# Reshaping a nanobody against a Deinococcus AbiEi antitoxin

The starting design was a 126-residue nanobody set against the C-terminal helices and tail of its target, a Deinococcus transcriptional regulator of the AbiEi antitoxin family (type IV toxin-antitoxin system). All structures and changes in binding described here were computed, not measured.

Target sequence: MSRSPLPVSQERTRLLFETADQQSGYFTARQAEHAGYSRRLHTHYVGIGAWRRTASGVYRLRDYPWSEDEQFVQLSLWSRDAHDEPQAVVSHDTALRLHDLSDIDSARIHLTIPSTFRKIAPQGVVLHKGKVSPRDRQLRAGYTVTTPARTLVDAAKSPLSPEHLNSAVREAITRGLVRTRTLLQAVEELPPEAASRLIAALTHMPPAEVA

Starting nanobody: QVQLVESGGGLVQAGGSLRLSCAASGNISGAFEMGWYRQTPGSQRELVATIVFFNGRPAGNTNYVDSVKGRFTISGDNAKNTVYLQMSSLKPEDTAVYYCNLRMVDEDRNGVYAYWGQGTQVTVSS

This is the structural model for those sequences.
Amino acid sequence: MSRSPLPVSQERTRLLFETADQQSGYFTARQAEHAGYSRRLHTHYVGIGAWRRTASGVYRLRDYPWSEDEQFVQLSLWSRDAHDEPQAVVSHDTALRLHDLSDIDSARIHLTIPSTFRKIAPQGVVLHKGKVSPRDRQLRAGYTVTTPARTLVDAAKSPLSPEHLNSAVREAITRGLVRTRTLLQAVEELPPEAASRLIAALTHMPPAEVA
Amino acid sequence: QVQLVESGGGLVQAGGSLRLSCAASGNISGAFEMGWYRQTPGSQRELVATIVFFNGRPAGNTNYVDSVKGRFTISGDNAKNTVYLQMSSLKPEDTAVYYCNLRMVDEDRNGVYAYWGQGTQVTVSS
Repeated sequence: MSRSPLPVSQERTRLLFETADQQSGYFTARQAEHAGYSRRLHTHYVGIGAWRRTASGVYRLRDYPWSEDEQFVQLSLWSRDAHDEPQAVVSHDTALRLHDLSDIDSARIHLTIPSTFRKIAPQGVVLHKGKVSPRDRQLRAGYTVTTPARTLVDAAKSPLSPEHLNSAVREAITRGLVRTRTLLQAVEELPPEAASRLIAALTHMPPAEVA
Repeated sequence: QVQLVESGGGLVQAGGSLRLSCAASGNISGAFEMGWYRQTPGSQRELVATIVFFNGRPAGNTNYVDSVKGRFTISGDNAKNTVYLQMSSLKPEDTAVYYCNLRMVDEDRNGVYAYWGQGTQVTVSS
């Protein structure tokens, strides 16, 4: 037999690490149970310091390397529903920064959540109600963020200044994060004011002259 | 190939009116803005008026330089791929070559592209 059974402790350690590694070292109580850790073992591993409890039902491996995005992972897990599925998508000003489309240093984190979402936001978090389809989000290590195109559409509907919106659109197109045709198609489906803002941003781009 | 043809320029006395037309030909499915610019000898082209295309037709989103507000009106005709500049209460300062401009995106090339007409002379005498 090329593969013998691992001891129970080795097998559950491997399974838990695989889950945590996808989420920057974080995992839920339910995920730990699925990996083979009974509820008594949760208390044990917190007690010996191998796990750190960061919120109700949310844990982190103590020795997992630090990541600058850990706050977004924690917010994603905070947003989970009764089925353990995260509901929040990082959006608006926070997504602009994550895509390097803005240098505004906002103290607040912007999340988009479904209209049925009922949890009270933690301090420093702004919740936007809306639907974000799978094609409009990108997976990161333990959370999702709106795509560059959806981020610009959201920004056009927001109070973001024209200067910052124009700069974000120009950067996104110049860096190839977004096709200009994709933005123009989005304009056709937007409320007139937001559509006008995206058109203005396209108008502020230096045009290529044609022969 | 996109081409823009202006018409309607000419000589008019101060206080008079002219209507400029710009007809676009070719595939302009990616157009999002059309407008008019003007230029006098020794100066750069100056924006005069623009109109946004929205959901396949000219929209109510227009923009004018301050010096022509209340005197000039830009409008469009989707059926003819044409924009108009109605100029009223003309002043000698409005004397210039008027150029039609179209801004669009392209299916095959990323970015924004601009097309220009050859220009039409407007001369306002006192």

Residues are numbered sequentially along each chain, not by an antibody scheme.

In CDR1, F32 lay against target L184, I199 and L202, while E33 hydrogen-bonded to T203. In CDR2, V52 met target I199, F54 covered V187 and A195, and N55 rested on E188. Framework residue N61 hydrogen-bonded to target S196.

In CDR3, V105 sat against target T180, R181 and L184, and E107 formed a salt bridge with R181. Binder N110 hydrogen-bonded to target I173 and T180, and the backbone of G111 also bonded to T180. Binder residues V112 to Y115 then followed the target's tail, from M205 to V210.

Every mutation below was made in the nanobody, on the running best.

## 1. G111->P

Carrying G111->P, the nanobody was predicted to bind more weakly than the starting design. Glycine in this CDR3 position had hydrogen-bonded through its backbone to target T180. The variant could not be placed reliably, so its contacts were unknown. Proline lacks an amide hydrogen and restricts the backbone, either of which might have disturbed the loop. G111 was retained.

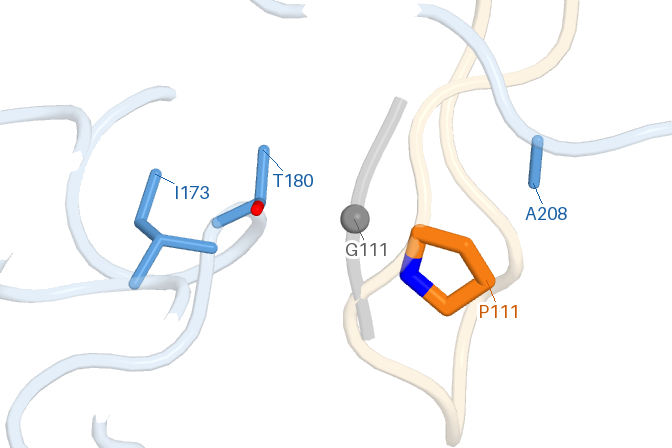
G111->P near target I173, T180 and A208, with the old side chain gray, the new one orange and target residues blue. Here and below, any dashes link polar atoms that lie close in one sampled model; the text follows the consensus of the predictions, so the two can differ.

## 2. V105->H, R109->N and A114->G

The variant with V105->H, R109->N and A114->G, all in CDR3, was modelled as a looser binder than the running best. H105 kept valine's contacts with target T180 and L184 but lost R181. N109 gave up arginine's faint touch on V210, and G114, lacking alanine's methyl group, only grazed P207 and its neighbours. The bond from binder G111 to T180 also disappeared. The cost could not be assigned to one mutation, and none was kept.

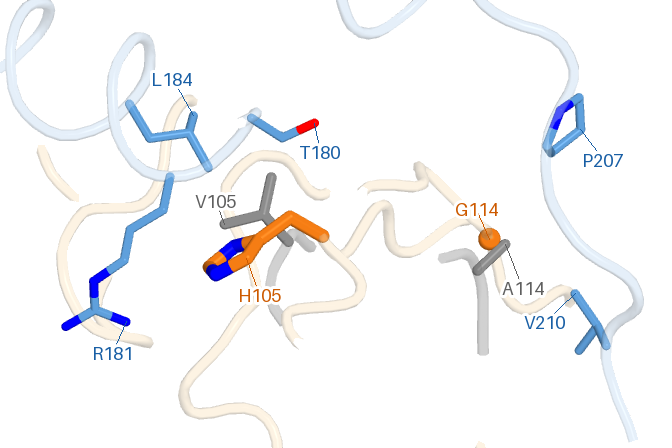
V105->H and A114->G with target T180, R181, L184, P207 and V210.

## 3. A114->M

A114->M left predicted binding essentially as it was. Methionine lay against target P207 just as alanine had, and binder R103 gained a contact with T203. The site evidently had room for a longer side chain, but a methyl group seemed sufficient. Alanine stayed.

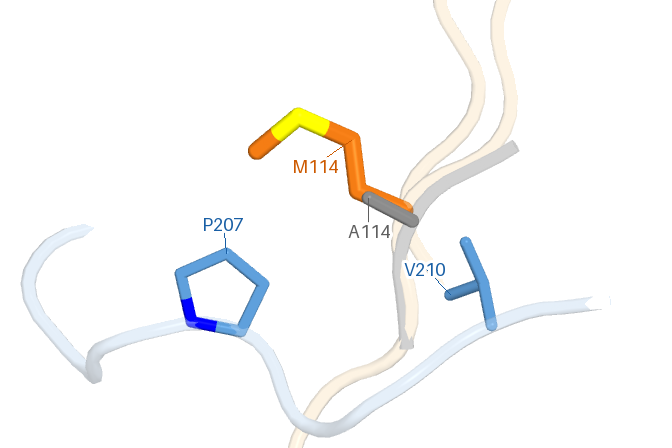
A114->M beside target P207 and V210.

## 4. V105->Y, N110->I and A114->M

With V105->Y, N110->I and A114->M together, the target was expected to be held far more weakly. No dependable binding arrangement emerged. Since A114->M had been tolerated alone, suspicion fell on the other two. Tyrosine was much bulkier than the valine nestled against target T180, R181 and L184, and isoleucine could not make asparagine's side-chain hydrogen bonds to I173 and T180. Their effects were not separated, and the variant was discarded.

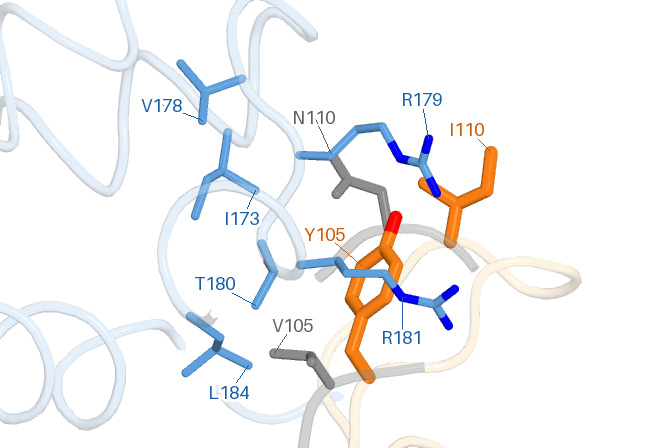
V105->Y and N110->I with target I173, V178, R179, T180, R181 and L184.

## 5. E33->A

After E33->A in CDR1, predicted affinity stayed about the same. The hydrogen bond to target T203 was lost, and alanine only brushed I199 and T203. Binder R103, however, moved against T203 and bonded to its backbone, perhaps compensating. Three CDR3 interactions also lapsed without net cost: V105 with target R181, G111 with T180, and V112 with M205. The mutation was not adopted.

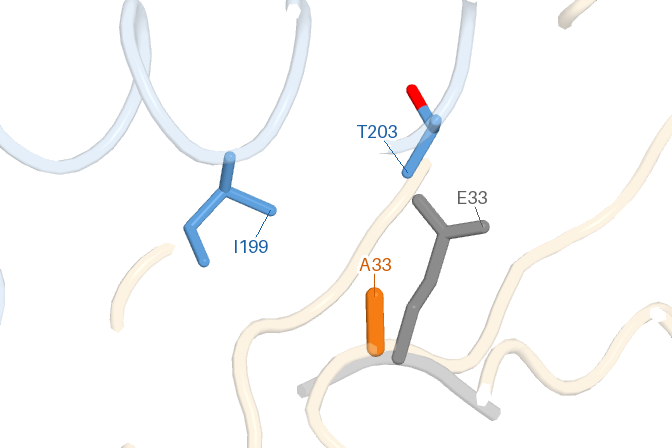
E33->A beside target I199 and T203.

## 6. F32->I

Versus the running best, the F32->I variant was predicted to be the stronger binder. Phenylalanine had spanned target L184, I199 and L202. Isoleucine kept the latter two and exchanged L184 for T203, while binder V52 eased away from I199. A compact, branched side chain may have fitted this hydrophobic helix surface better than a flat ring. This variant became the running best.

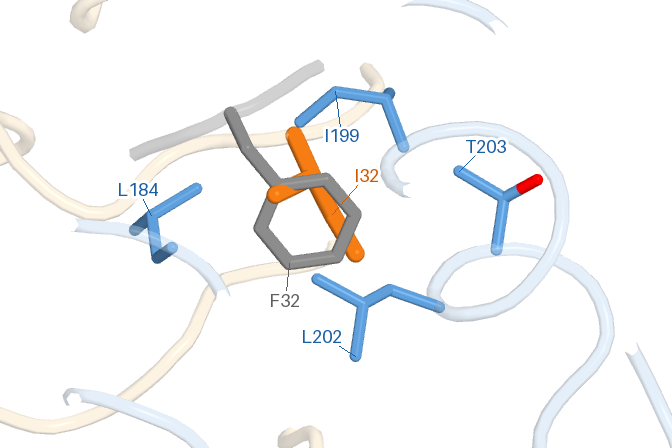
F32->I among target L184, I199, L202 and T203.

## 7. G111->A

Carrying G111->A, the nanobody was predicted to be a much weaker binder. The backbone bond to target T180 vanished, and alanine made only glancing contact with T180 and A208. Nearby, binder N110 lost a bond to T180 and V105 left R181. New bonds from E107 to target R179 and from N110 to V178, and renewed V52 contact with I199, did not rescue the variant.

The G111 bond had lapsed harmlessly in variant 5, so its loss was an incomplete explanation. Together with the proline result, this suggested that the loop needed glycine's small size or backbone freedom. Glycine stayed.

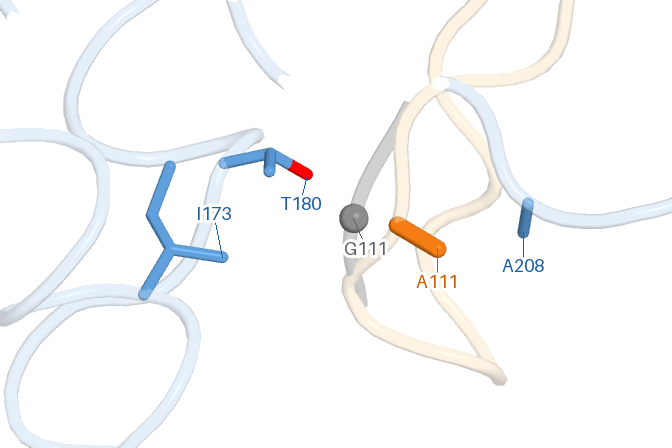
G111->A near target I173, T180 and A208.

## 8. Y113->E

The Y113->E variant was on par with the running best in predicted binding. Tyrosine, in CDR3, had covered target A208 and V210, whereas glutamate reached only V210. The aromatic ring therefore seemed dispensable. The surrounding contacts shifted just as in variant 7, this time without penalty, a further sign that those shifts did not explain the cost of alanine at 111. The mutation was not kept.

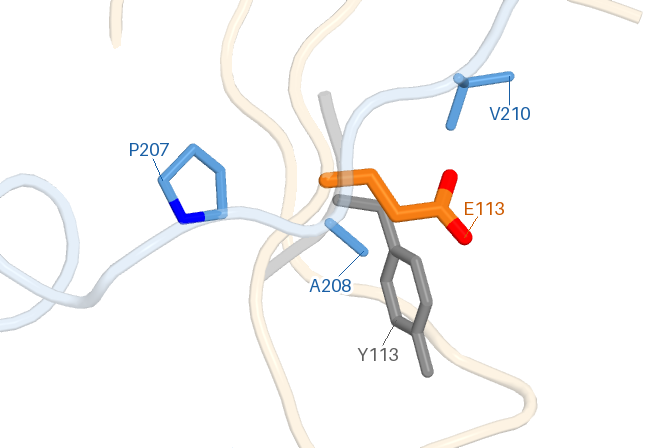
Y113->E beside target P207, A208 and V210.

## 9. F54->D

F54->D in CDR2 made no clear difference to computed binding. In the running best, phenylalanine lay on target A195 and I199, while aspartate found no lasting partner. Losing a hydrophobic contact would ordinarily be costly, so the ring may have contributed little. F54 remained in place.

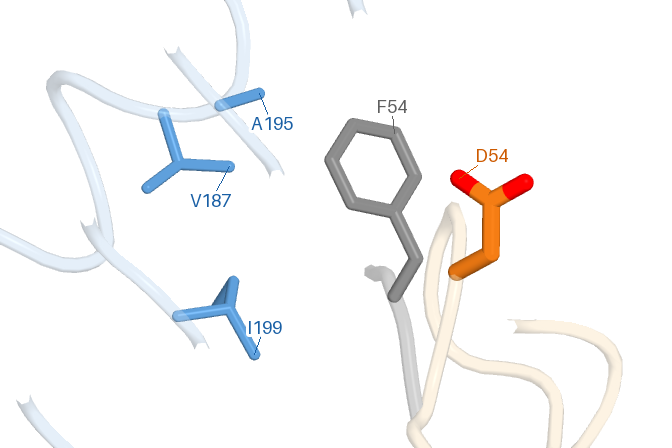
F54->D near target V187, A195 and I199.

## 10. N110->H

With N110->H, the target was predicted to be held far more weakly. Asparagine had hydrogen-bonded to the backbone of target I173 and T180, and to the T180 side chain. The histidine variant had no trustworthy placement. Histidine can form hydrogen bonds too, so the site probably required the particular size and geometry of asparagine's amide. That reading also fitted variant 4, which contained isoleucine here. N110 was retained.

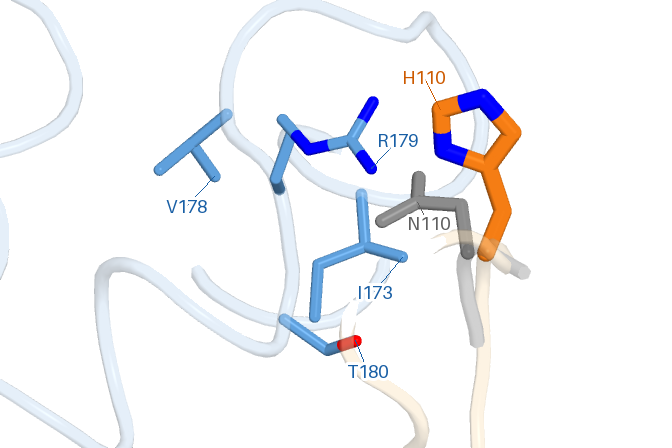
N110->H with target I173, V178, R179 and T180.

## 11. G111->T, V112->M and Y113->F

When G111->T, V112->M and Y113->F were combined, predicted affinity fell sharply. This stretch had linked target T180 to the tail, with V112 touching M205 and pairing backbone to backbone with A208, and Y113 covering A208 and V210. The variant's position on the target was too uncertain to read new contacts. Earlier results made the loss of glycine a plausible cause, though it was not isolated here. All three mutations were dropped.

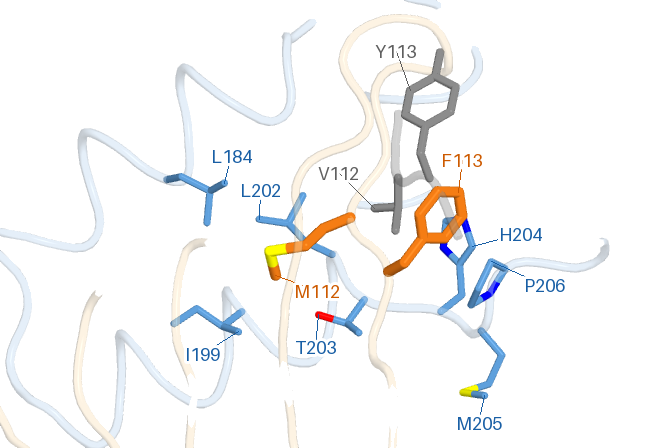
V112->M and Y113->F with target L184, I199 and L202 to P206.

## 12. V52->Q

Compared with the running best, the V52->Q variant was predicted to bind more strongly. Valine, in CDR2, had scarcely reached target I199. The longer glutamine lay against both S196 and I199 and hydrogen-bonded to the side chain and backbone of S196. It appeared to suit a spot where polar and hydrophobic surface met, offering an amide to the serine and methylene groups to the isoleucine. Q52 joined I32 in the running best.

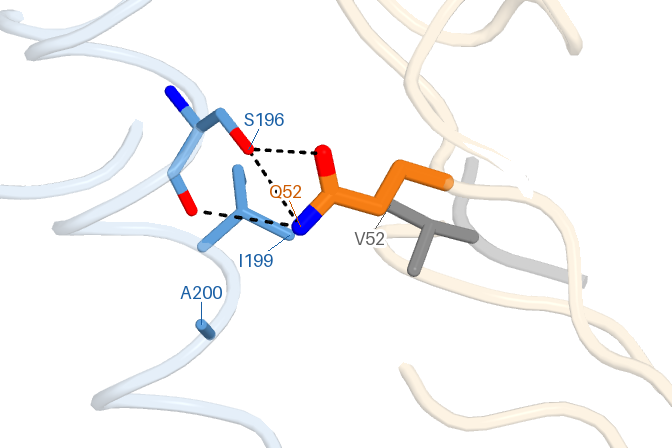
V52->Q beside target S196, I199 and A200.

## 13. F54->I, N55->S and Y113->A

Carrying F54->I, N55->S and Y113->A, the nanobody was predicted to be a stronger binder than the running best. All three side chains became smaller. I54 kept target A195 and I199 but gave up a contact phenylalanine had made with S196. S55 largely withdrew from E188, and A113 only skimmed the tail that tyrosine had covered.

Binder E107 gained a backbone bond to target R179, and N110 traded a bond to T180 for one to the V178 backbone. I32 lost L184, which it had regained by then, and V105 lost R181. These contacts did not clearly explain the gain, and no single mutation could be credited. All three were carried forward.

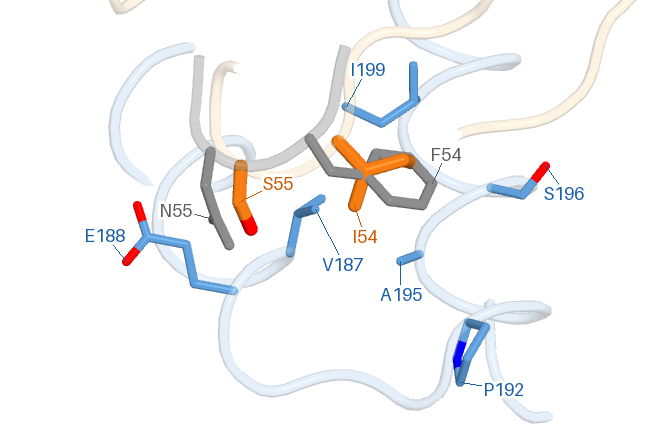
F54->I and N55->S with target V187, E188, P192, A195, S196 and I199.

## 14. G30->N

The G30->N variant was expected to bind about as well as the running best. In CDR1, asparagine made fuller contact with target L184 than glycine had. A polar amide probably gained little from resting on leucine, and the mutation was set aside.

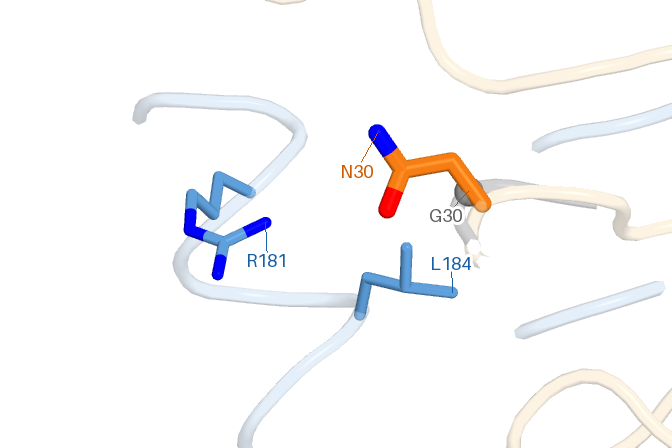
G30->N near target R181 and L184.

## 15. R57->K

R57->K left modelled binding much as before. Neither arginine nor lysine at this CDR2 position engaged the target consistently, and the exchange preserved the positive charge. Arginine stayed.

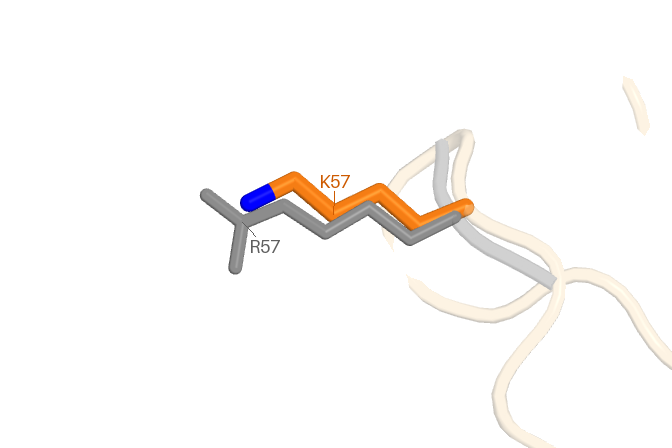
R57->K, with no target residue close enough to be drawn.

## 16. E33->Q

With E33->Q, the target was predicted to be held about equally tightly. By this stage glutamate simply rested against target T203, and glutamine did the same. As with alanine earlier, the negative charge appeared unnecessary. E33 was retained.

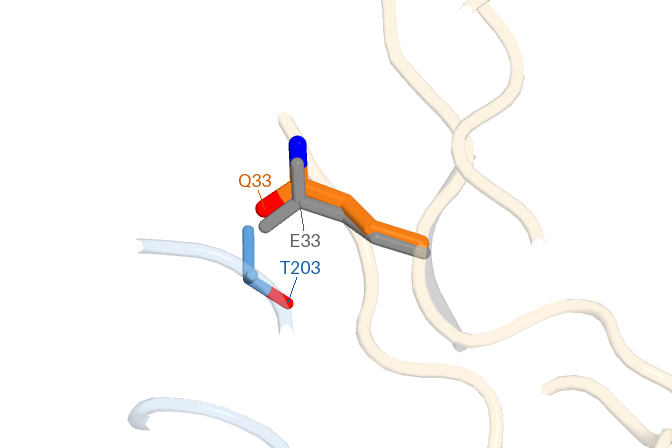
E33->Q beside target T203.

## 17. G30->N, E33->Q and R57->K

On combining G30->N, E33->Q and R57->K, predicted affinity stayed roughly level. Each behaved as it had alone: N30 lay closer against target L184, Q33 kept the contact with T203, and K57 remained unengaged. The combination revealed no joint benefit and was not adopted.

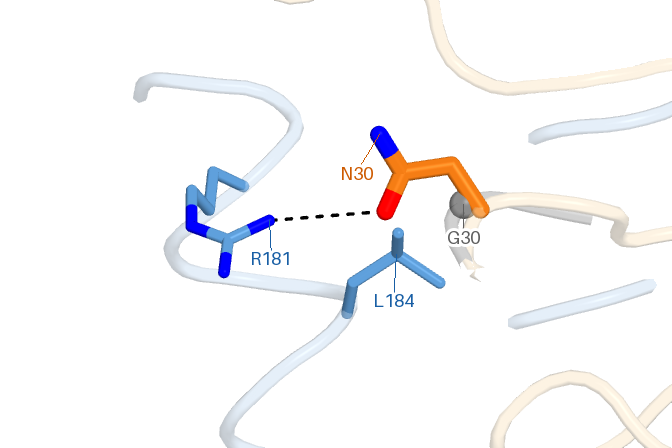
G30->N near target R181 and L184 in the combined variant.

## The final design and what the target favors

The best design overall was variant 13, carrying F32->I, V52->Q, F54->I, N55->S and Y113->A. It was predicted to bind far better than the starting design, with a confidently modelled interface.

Final nanobody: QVQLVESGGGLVQAGGSLRLSCAASGNISGAIEMGWYRQTPGSQRELVATIQFISGRPAGNTNYVDSVKGRFTISGDNAKNTVYLQMSSLKPEDTAVYYCNLRMVDEDRNGVAAYWGQGTQVTVSS

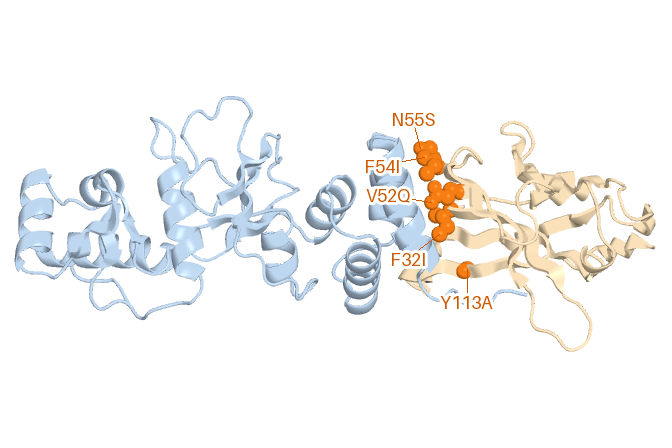
The final complex, with the target pale blue, the binder pale orange and side chains that differ from the start shown as orange spheres.

On the target's helices, the predictions favored a compact hydrophobic residue at binder position 32, against I199, L202 and T203. They also favored glutamine at 52, long enough to reach I199 and able to hydrogen-bond to S196 alongside binder N61. I54 covered target A195 and I199, although that position had tolerated aspartate.

In CDR3, the predictions favored keeping N110, bonded to the backbone of target I173, V178 and T180, with glycine following it. Binder V105 lay on T180 and L184, and E107 met R179 and R181. The target's tail was held partly through backbone pairing, V112 with A208 and A114 with A208 and V210, with support from binder R103, Y115 and W116. Large side chains at 113 and 114 seemed unnecessary, and the changes tried at 30, 33 and 57 offered nothing.

The chief thing to avoid was replacing N110 or G111, since every variant that did so was predicted to bind more weakly. Larger residues at 105 also warranted caution, though they were tested only alongside other mutations.